Engineer: The target is hemoglobin from Chryseolinea, possibly just one domain of it. The site mixes greasy side chains with charged ones, so a binder must cover the former without burying the latter unpaired. We start from an antibody Fv, numbered sequentially along each chain.

Target: MKVNVFSRIPMENKHAYEILAEVVPHMKERPGMYFHPVNFNNLRLYMEGFITGLAWGPGEEGNREISRWLGKKVQRGSNVIWTAHVLALANDDEQKAWDLLFHYLEEFLKEKGNPPSKE

Starting design: VH: QVQLVQSGAEVKKPGASVKVSCKASGYTSTVLVISWVRQAPGQGIEWMGWIHLLLGLTNYAQKVQGRVTMTTDRSTSTAYMDLRSLRSDDTAVYYCAREAIKKVGDKYDLSAMDVWGQGTTVTVSS VL: DVVMTQSPLSLPVTLGQPASISCRSSQSLSERSPDTYLNWFQQRPGQSPRRLIYKESNRASGVPDRFSGSGSGTDFTLKISRVEAEDVGFYYCMQEYGAYPTFGGGTKVEIK

Co-folded model of the target and the binder:
């Protein structure tokens, strides 16, 4: 039986999706720990940079992968990064964009942890 | 049961440094954050900073910015707070406290500062 | 910085009677979330602080039900329905909404 007070797996050994899945819920509950002031523009910029900085594996592209996924998910292609696409989907309502950003990011992560059947 | 055990009392002269340790033991879930606070004699509680244990991210209170460094050693489950250029008004009891997040159904529940260390007295005097 | 202002600074209480402690924040603690990021801590003499209330009104595990928290926006209250001798000590509110947490100045509860 494993007993772990701190994660025994160093961050550099965790898969990028796993790091995101652990951090995103904490960021949603404690946004001020990650960025200040707390607003959508700072959330978007911090999240974009955070995802860019993760060590993505072969065939994984971080923000670009999420952007392609979102385009398919809403059946509407876009040439902008997924966070800007979210703001557009919210009709520039920053409170709604905040909620949608976490909604889609959490959904993306769920799908990566439980991939759909092959076509 | 979770315990945070801190290093022993320190007596320092102005201009010196102190490094306080906070070792986690008896624990079965992931600790996401260690916060450090201090309490000067007869005073309230002052937050000093956080360290995110997974990411290594730190955020320090403005009053101590530039003089404090928080680190972790994950192999020993220990967090450290290093305070430099000590002044007499740094005399205080220093506490570590954890923050953890737990999944409850489909939601996450934050357990902010739910477990505290026993405190480390640091005395800075000429 | 989010400034937390507690009152009273000292609260002499009679055993078995109710007690109430107020905390005011310099800005709303719920603006971007359905939750309110306000906590209450108890520090008994010679001990480390312990969490009593989190997210404004949720009682931490092991905290007696005579402790309750309430409030809205910027004004918050900790209530003890019937004070017991073990309730002596200092009580602190803490916000965790801003860039970093800040504590109220504390309220000393003592039996009279």
């Amino acid at each position: 039986m494993k007993v772990n007070v701190f994660s025994r797996i160093p961050m550099e050994n965790k898969h990028a999706y796993e790091i995101l899945a652990e951090v995103v819920p904490h960021m949603k509950e404690r946004p001020g720990m990650y960025f200040h002031p707390v607003n959508f523009n700072n959330l978007r910029l911090y999240m974009e940079g955070f995802i860019t900085g993760l060590a993505w594996g072969p065939g994984e592209e971080g923000n670009r992968e999420i952007s392609r996924w979102l385009g398919k998910k809403v059946q509407r292609g876009s040439n902008v990064i997924w966070t800007a696409h979210v703001l557009a989907l919210a009709n520039d309502d920053e409170q709604k964009a905040w909620d949608l950003l976490f909604h889609y990011l959490e959904e993306f992560l769920k799908e990566k942890g439980n991939p759909p059947s092959k076509e | 049961q979770v315990q945070l055990v801190q290093s022993g009392a320190e007596v320092k002269k102005p201009g010196a440094s102190v490094k306080v340790s906070c070792k986690a033991s008896g624990y079965t879930s992931t600790v996401l954050v260690i916060s450090w606070v201090r309490q000067a004699p007869g005073q309230g509680i002052e937050w000093m900073g956080w360290i995110h244990l997974l990411l290594g991210l730190t955020n320090y209170a403005q009053k101590v910015q530039g003089r404090v460094t928080m680190t972790t050693d994950r192999s020993t489950s220990t967090a450290y707070m290093d305070l430099r250029s000590l002044r007499s008004d740094d005399t205080a009891v220093y506490y570590c406290a954890r923050e953890a997040i737990k999944k409850v159904g489909d939601k996450y529940d934050l357990s902010a500062m739910d477990v505290w260390g026993q405190g480390t007295t640091v005395t800075v005097s000429s | 910085d989010v400034v937390m202002t507690q009152s009273p600074l000292s609260l002499p209480v009679t055993l078995g009677q109710p007690a109430s402690i107020s905390c005011r924040s310099s800005q709303s603690l719920s603006e971007r979330s359905p939750d309110t990021y306000l906590n209450w801590f108890q520090q008994r003499p010679g001990q480390s602080p312990r969490r009593l209330i989190y997210k404004e009104s949720n009682r931490a595990s092991g905290v007696p039900d005579r402790f309750s928290g309430s409030g809205s926006g910027t004004d918050f209250t900790l209530k003890i329905s019937r004070v017991e001798a073990e309730d002596v000590g200092f009580y602190y509110c803490m916000q965790e909404y801003g860039a970093y947490p800040t504590f109220g100045g504390g309220t000393k509860v003592e039996i009279k």

Analyst: All structures and binding effects here are computed, not measured. The starting design is our reference, and VH or VL marks the binder's residues.

Engineer: Is VH p.Tyr27Phe + p.Leu32Gly + p.Leu53Glu an upgrade?

Analyst: No, a predicted sidegrade, so the reference stays. VH Leu32 rests on target His26 and VH Leu53 on target Phe6, while VH Tyr27 grazes the target's N-terminus. None of their replacements holds a steady contact. The pose shifts and VH Glu99 also leaves His26; these losses don't explain the level result.

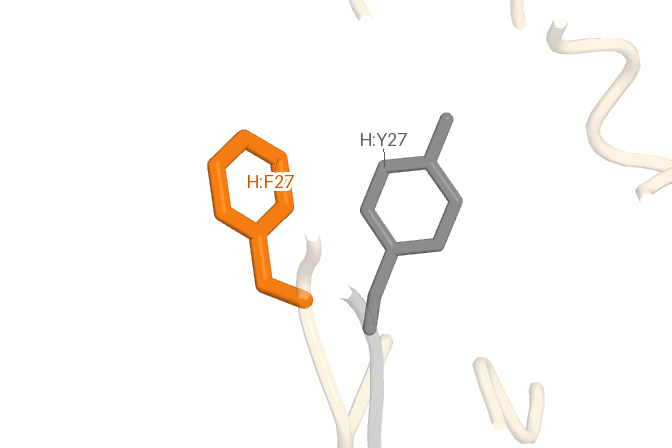
VH p.Tyr27Phe, with the old binder laid onto the new pose, old side chain gray and new orange; target residues, otherwise blue, are too distant to draw. In every panel, a dashed line is a polar contact in that particular model; only those that persist from model to model count as bonds in the text.

Engineer: Evaluate the effect of VH p.Val31Ala + VL p.Tyr37Trp on affinity.

Analyst: No discernible effect is predicted. VH Ala31 gains contact with target Phe6. VL Tyr37 only brushes target Glu29, whereas the larger tryptophan reaches target Pro31 and Val38. VH Leu110 and VL Glu96 each lose an interaction with target Arg30, perhaps offsetting the gains. Neither substitution is kept.

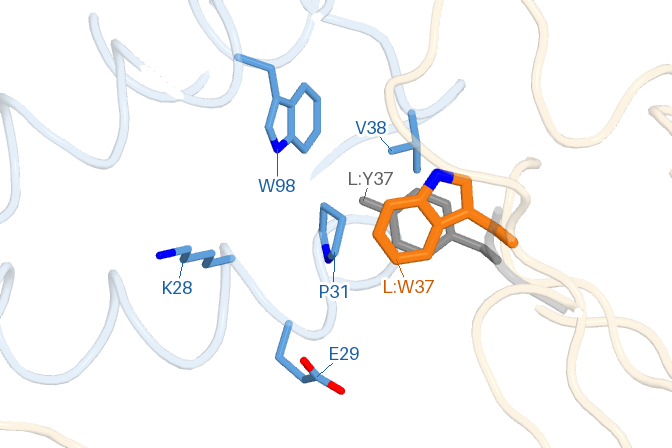
VL p.Tyr37Trp near target Glu29, Pro31 and Val38, with the old binder laid onto the new pose.

Engineer: Briefly, how does VH p.Val33Leu + p.Trp50Leu change binding?

Analyst: It erodes predicted binding and is dropped. In the reference, both residues lie against target Met33, and VH Trp50 also covers target Arg30. The variant has no reliable pose. Leucine may be a poor substitute for that broad ring, but the change at VH 33 could also be responsible.

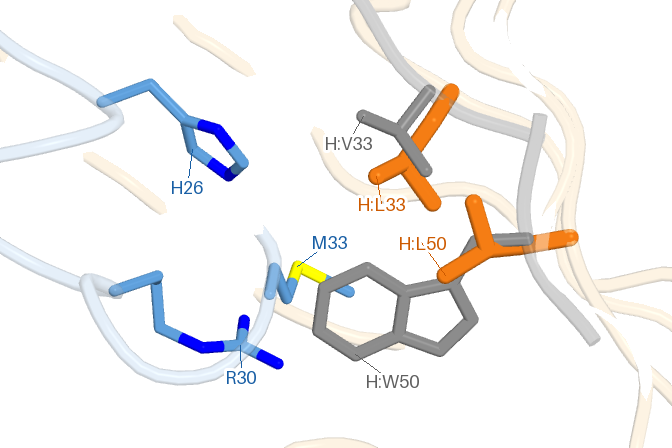
VH p.Val33Leu + p.Trp50Leu with target His26, Arg30 and Met33.

Engineer: Give me a call on VH p.Tyr108Ile + VL p.Tyr37Phe + VL p.Gly98Leu: keep, cut, or indifferent?

Analyst: Indifferent; modelled binding is flat and the reference stands. In a shifted pose, VL Phe37 sits more firmly against target Glu29, and VL Leu98 reaches target His36, which glycine does not. But VH Ile108 only skims target Pro25, where tyrosine packs properly. The changes may cancel.

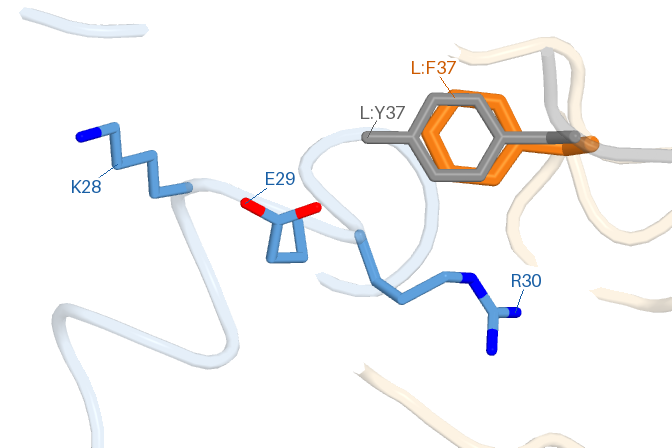
VL p.Tyr37Phe beside target Lys28, Glu29 and Arg30.

Engineer: Does VH p.Val31His + p.Ile34Leu help or hurt?

Analyst: Neither, by prediction, so we leave them out. Neither original residue holds the target steadily. VH His31 now leans on target Phe6 and VH Leu34 grazes it. As with alanine at VH 31, reaching Phe6 seems to buy little.

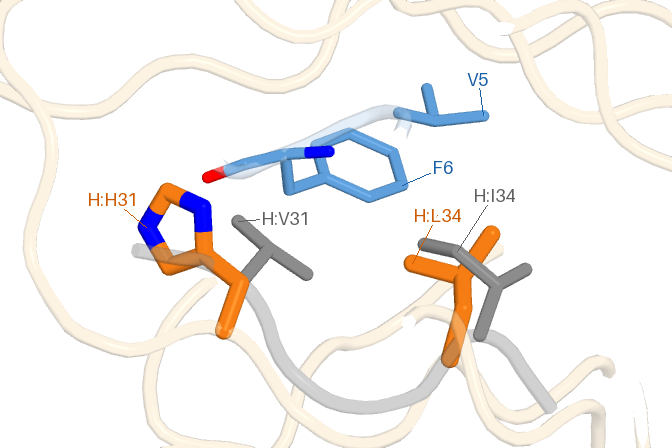
VH p.Val31His + p.Ile34Leu near target Val5 and Phe6.

Engineer: Quick question: does VH p.Trp50Asp + p.Glu99Leu make it bind better?

Analyst: No, it is expected to bind worse, and we discard it. VH Glu99 hydrogen-bonds to target His26 and forms a salt bridge with target Arg30; leucine's side chain can do neither. Aspartate at VH 50 also replaces the ring over target Met33 with a small charge. No dependable pose emerges, and either loss could matter.

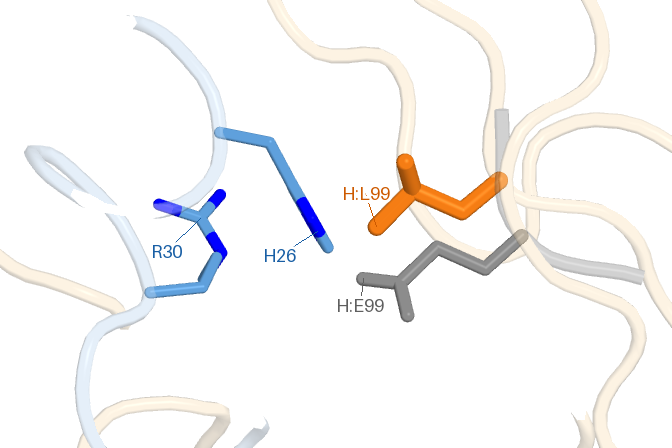
VH p.Glu99Leu with target His26 and Arg30.

Engineer: Is VL p.Glu31Gln + p.Arg32Tyr + p.Gly98Asp an upgrade?

Analyst: Yes, a predicted upgrade, and the new reference. VL Arg32 lies on target Val38 and Trp98 and hydrogen-bonds to target Gln95. In the shifted pose, tyrosine instead packs against target Asn39, Glu94 and Gln95, hydrogen-bonding to Glu94. A ring with a polar tip plausibly suits this patch. VL Gln31 brushes Val38 and VL Asp98 meets target His36, both new contacts, so no single substitution gets the credit.

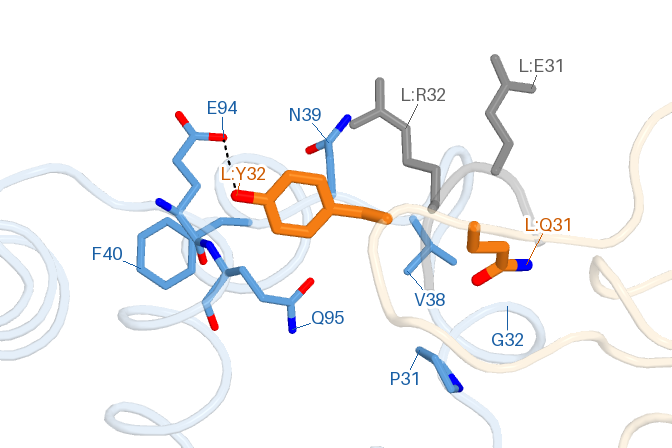
VL p.Arg32Tyr + p.Glu31Gln near target Val38, Asn39, Glu94 and Gln95, with the old binder laid onto the new pose.

Engineer: Evaluate the effect of VH p.Ser29Val + VL p.Lys55Arg + VL p.Asp98Phe.

Analyst: Predicted affinity decreases, so the reference holds. VH 29 makes no steady contact either way, VL Arg55 preserves the salt bridge to target Glu29, and VL Phe98 still meets target His36. The cost may lie in a pose shift, which takes VH Leu54 off target Ile19, VH Ile101 off Glu29 and VH Leu110 off target Arg30.

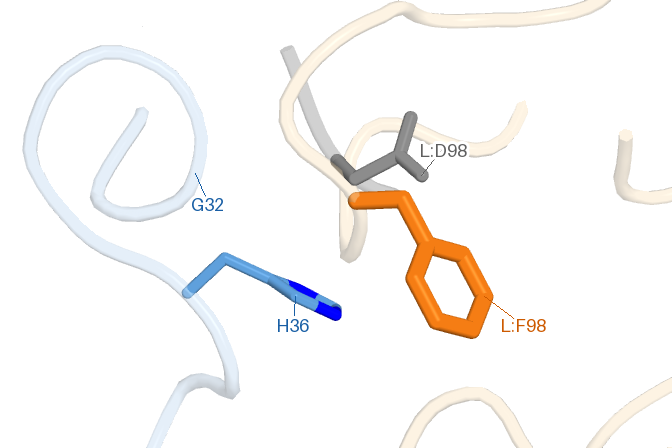
VL p.Asp98Phe near target Gly32 and His36.

Engineer: What does VH p.Tyr27Gln + p.Trp50Tyr + p.Ile101Gly do to binding?

Analyst: It severely erodes predicted binding and is rejected. VH Ile101 spans target Pro25, His26 and Glu29, and glycine has no side chain to do that. The ring at VH 50, over target Met33, also shrinks, while VH Tyr27 has only a glancing contact to lose. Lost packing is a likely cause, though there is no trustworthy pose to inspect.

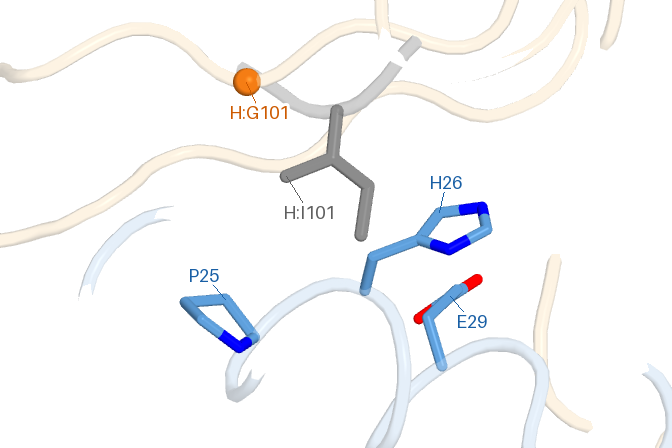
VH p.Ile101Gly with target Pro25, His26 and Glu29.

Engineer: Your call on VH p.Leu55Phe + VL p.Tyr97Phe: keep, cut, or indifferent?

Analyst: Cut; modelled binding worsens sharply, with no convincing pose. VH Leu55 nestles against target Val23 and Phe50, where a rigid, larger ring may not fit. VL Tyr97, against target His36, loses its hydroxyl at the same time, so crowding is only one possible explanation.

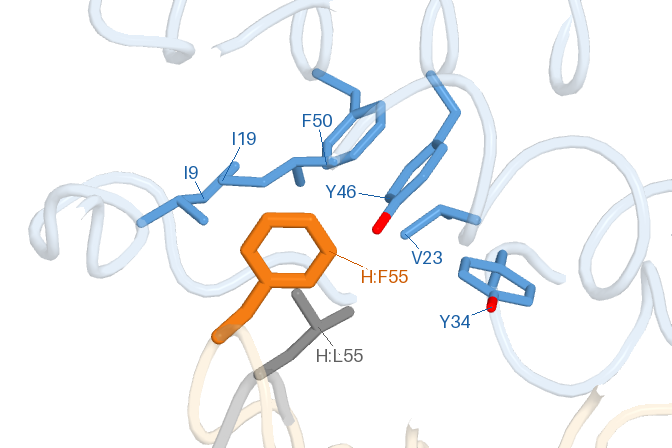
VH p.Leu55Phe among target Ile19, Val23, Tyr34, Tyr46 and Phe50.

Engineer: Does VH p.Thr30Asn + VL p.Glu96Leu help or hurt?

Analyst: It helps in the prediction and becomes the reference. VH 30 has no steady contact before or after. VL 96 gives up its salt bridge to target Arg30, but leucine still packs there, and its backbone hydrogen-bonds to the arginine. With VH Glu99 already pairing that charge, a second acid may be unnecessary. The gain comes despite VL Tyr97 and Asp98 leaving target His36, and neither substitution is tested alone.

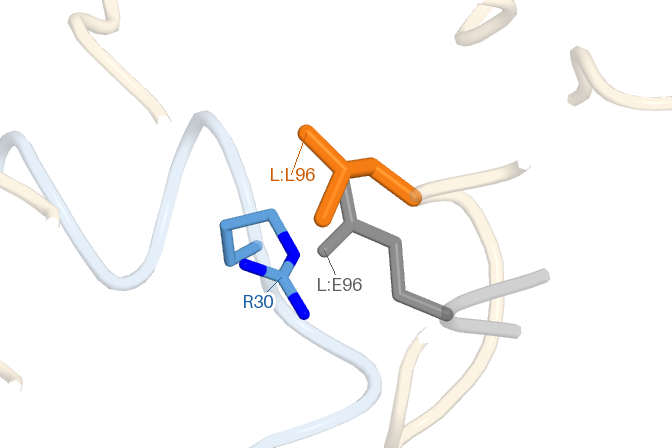
VL p.Glu96Leu beside target Arg30.

Engineer: Quick one: does VH p.Trp50Thr + p.Leu54Trp + p.Glu99Lys improve binding?

Analyst: No, it is predicted to bind far worse, without a credible pose, and is dropped. Lysine at VH 99 puts a positive charge where glutamate pairs with target Arg30. Threonine offers target Met33 much less surface than tryptophan. A bulky ring also replaces VH Leu54, which fits against target Lys14 and Glu22. Any of these could contribute.

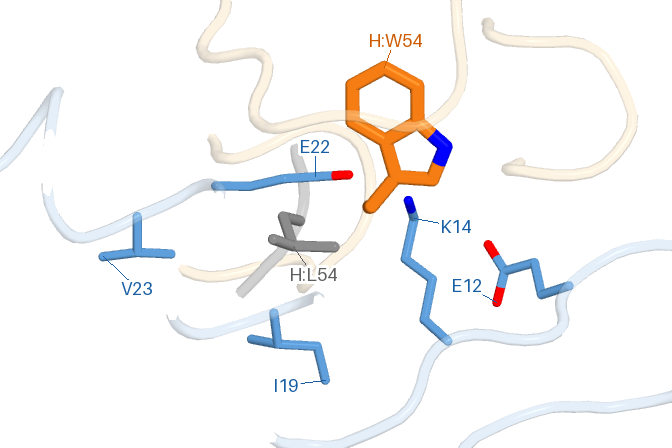
VH p.Leu54Trp near target Lys14, Ile19 and Glu22, with the variant laid onto the earlier design's pose.

Engineer: Is VH p.Leu57Met + p.Ile101Met an upgrade?

Analyst: Yes, a computed upgrade, and both enter the reference. VH Leu57 only grazes target Tyr46, whereas methionine settles against target Tyr34. VH Met101 retains target Pro25 and His26 but lets go of target Glu29. Flexible, unbranched side chains may follow these surfaces better, though their separate shares are unknown.

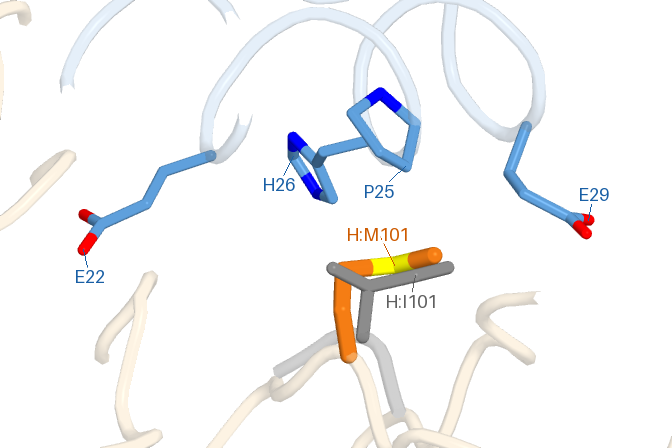
VH p.Ile101Met with target Glu22, Pro25, His26 and Glu29.

Engineer: Evaluate the effect of VH p.Tyr108Trp + VL p.Ala99Ser.

Analyst: No discernible effect on predicted affinity, so neither is kept. VH Tyr108 has no steady contact in this reference, and tryptophan reaches target Pro25. VL Ser99 skims target Arg30, Gly32 and Met33 just as alanine does. The added contact apparently counts for little.

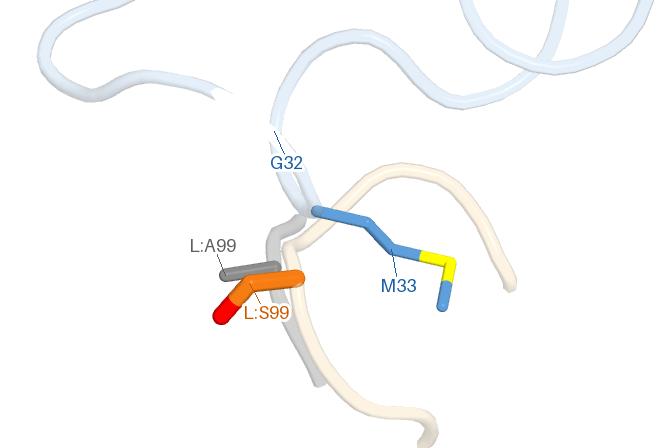
VL p.Ala99Ser near target Gly32 and Met33.

Engineer: Which design is best overall?

Analyst: The current reference, predicted to bind far better than the start, with a confidently modelled interface. It carries VH p.Thr30Asn + p.Leu57Met + p.Ile101Met and VL p.Glu31Gln + p.Arg32Tyr + p.Glu96Leu + p.Gly98Asp.

Final design: VH: QVQLVQSGAEVKKPGASVKVSCKASGYTSNVLVISWVRQAPGQGIEWMGWIHLLLGMTNYAQKVQGRVTMTTDRSTSTAYMDLRSLRSDDTAVYYCAREAMKKVGDKYDLSAMDVWGQGTTVTVSS VL: DVVMTQSPLSLPVTLGQPASISCRSSQSLSQYSPDTYLNWFQQRPGQSPRRLIYKESNRASGVPDRFSGSGSGTDFTLKISRVEAEDVGFYYCMQLYDAYPTFGGGTKVEIK

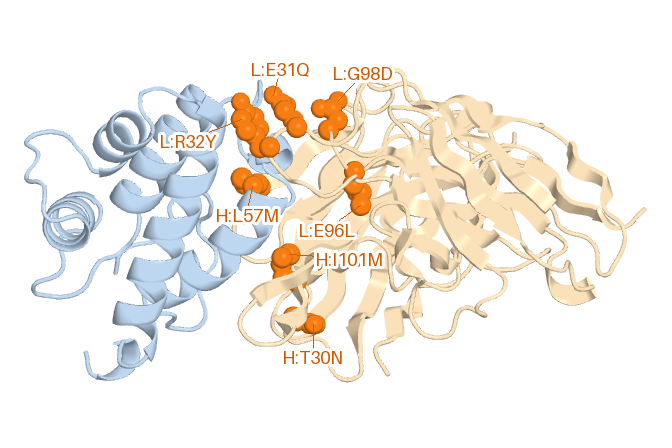
The final complex, target pale blue and binder pale orange, with side chains that differ from the start as orange spheres.

Engineer: What does this target want from a binder?

Analyst: The predictions favor hydrophobic cover around a few paired charges. That means VH Trp50 and Val33 on target Met33, VH Leu55 on target Val23 and Phe50, and methionines at VH 57 and 101 on target Tyr34 and Pro25/His26. VH His52 hydrogen-bonds to Tyr34. Target Arg30 takes an acid at VH 99 and nonpolar packing from VL Leu96, target Glu29 takes VL Lys55, and the patch around target Asn39 and Gln95 takes VL Tyr32.

They disfavor replacing VH Trp50 or Glu99, stripping the side chain from VH 101, and putting rings at VH 54 or 55, though each warning comes from combined substitutions. Extra contact with target Phe6, or a larger ring at VH 108, brings no predicted gain.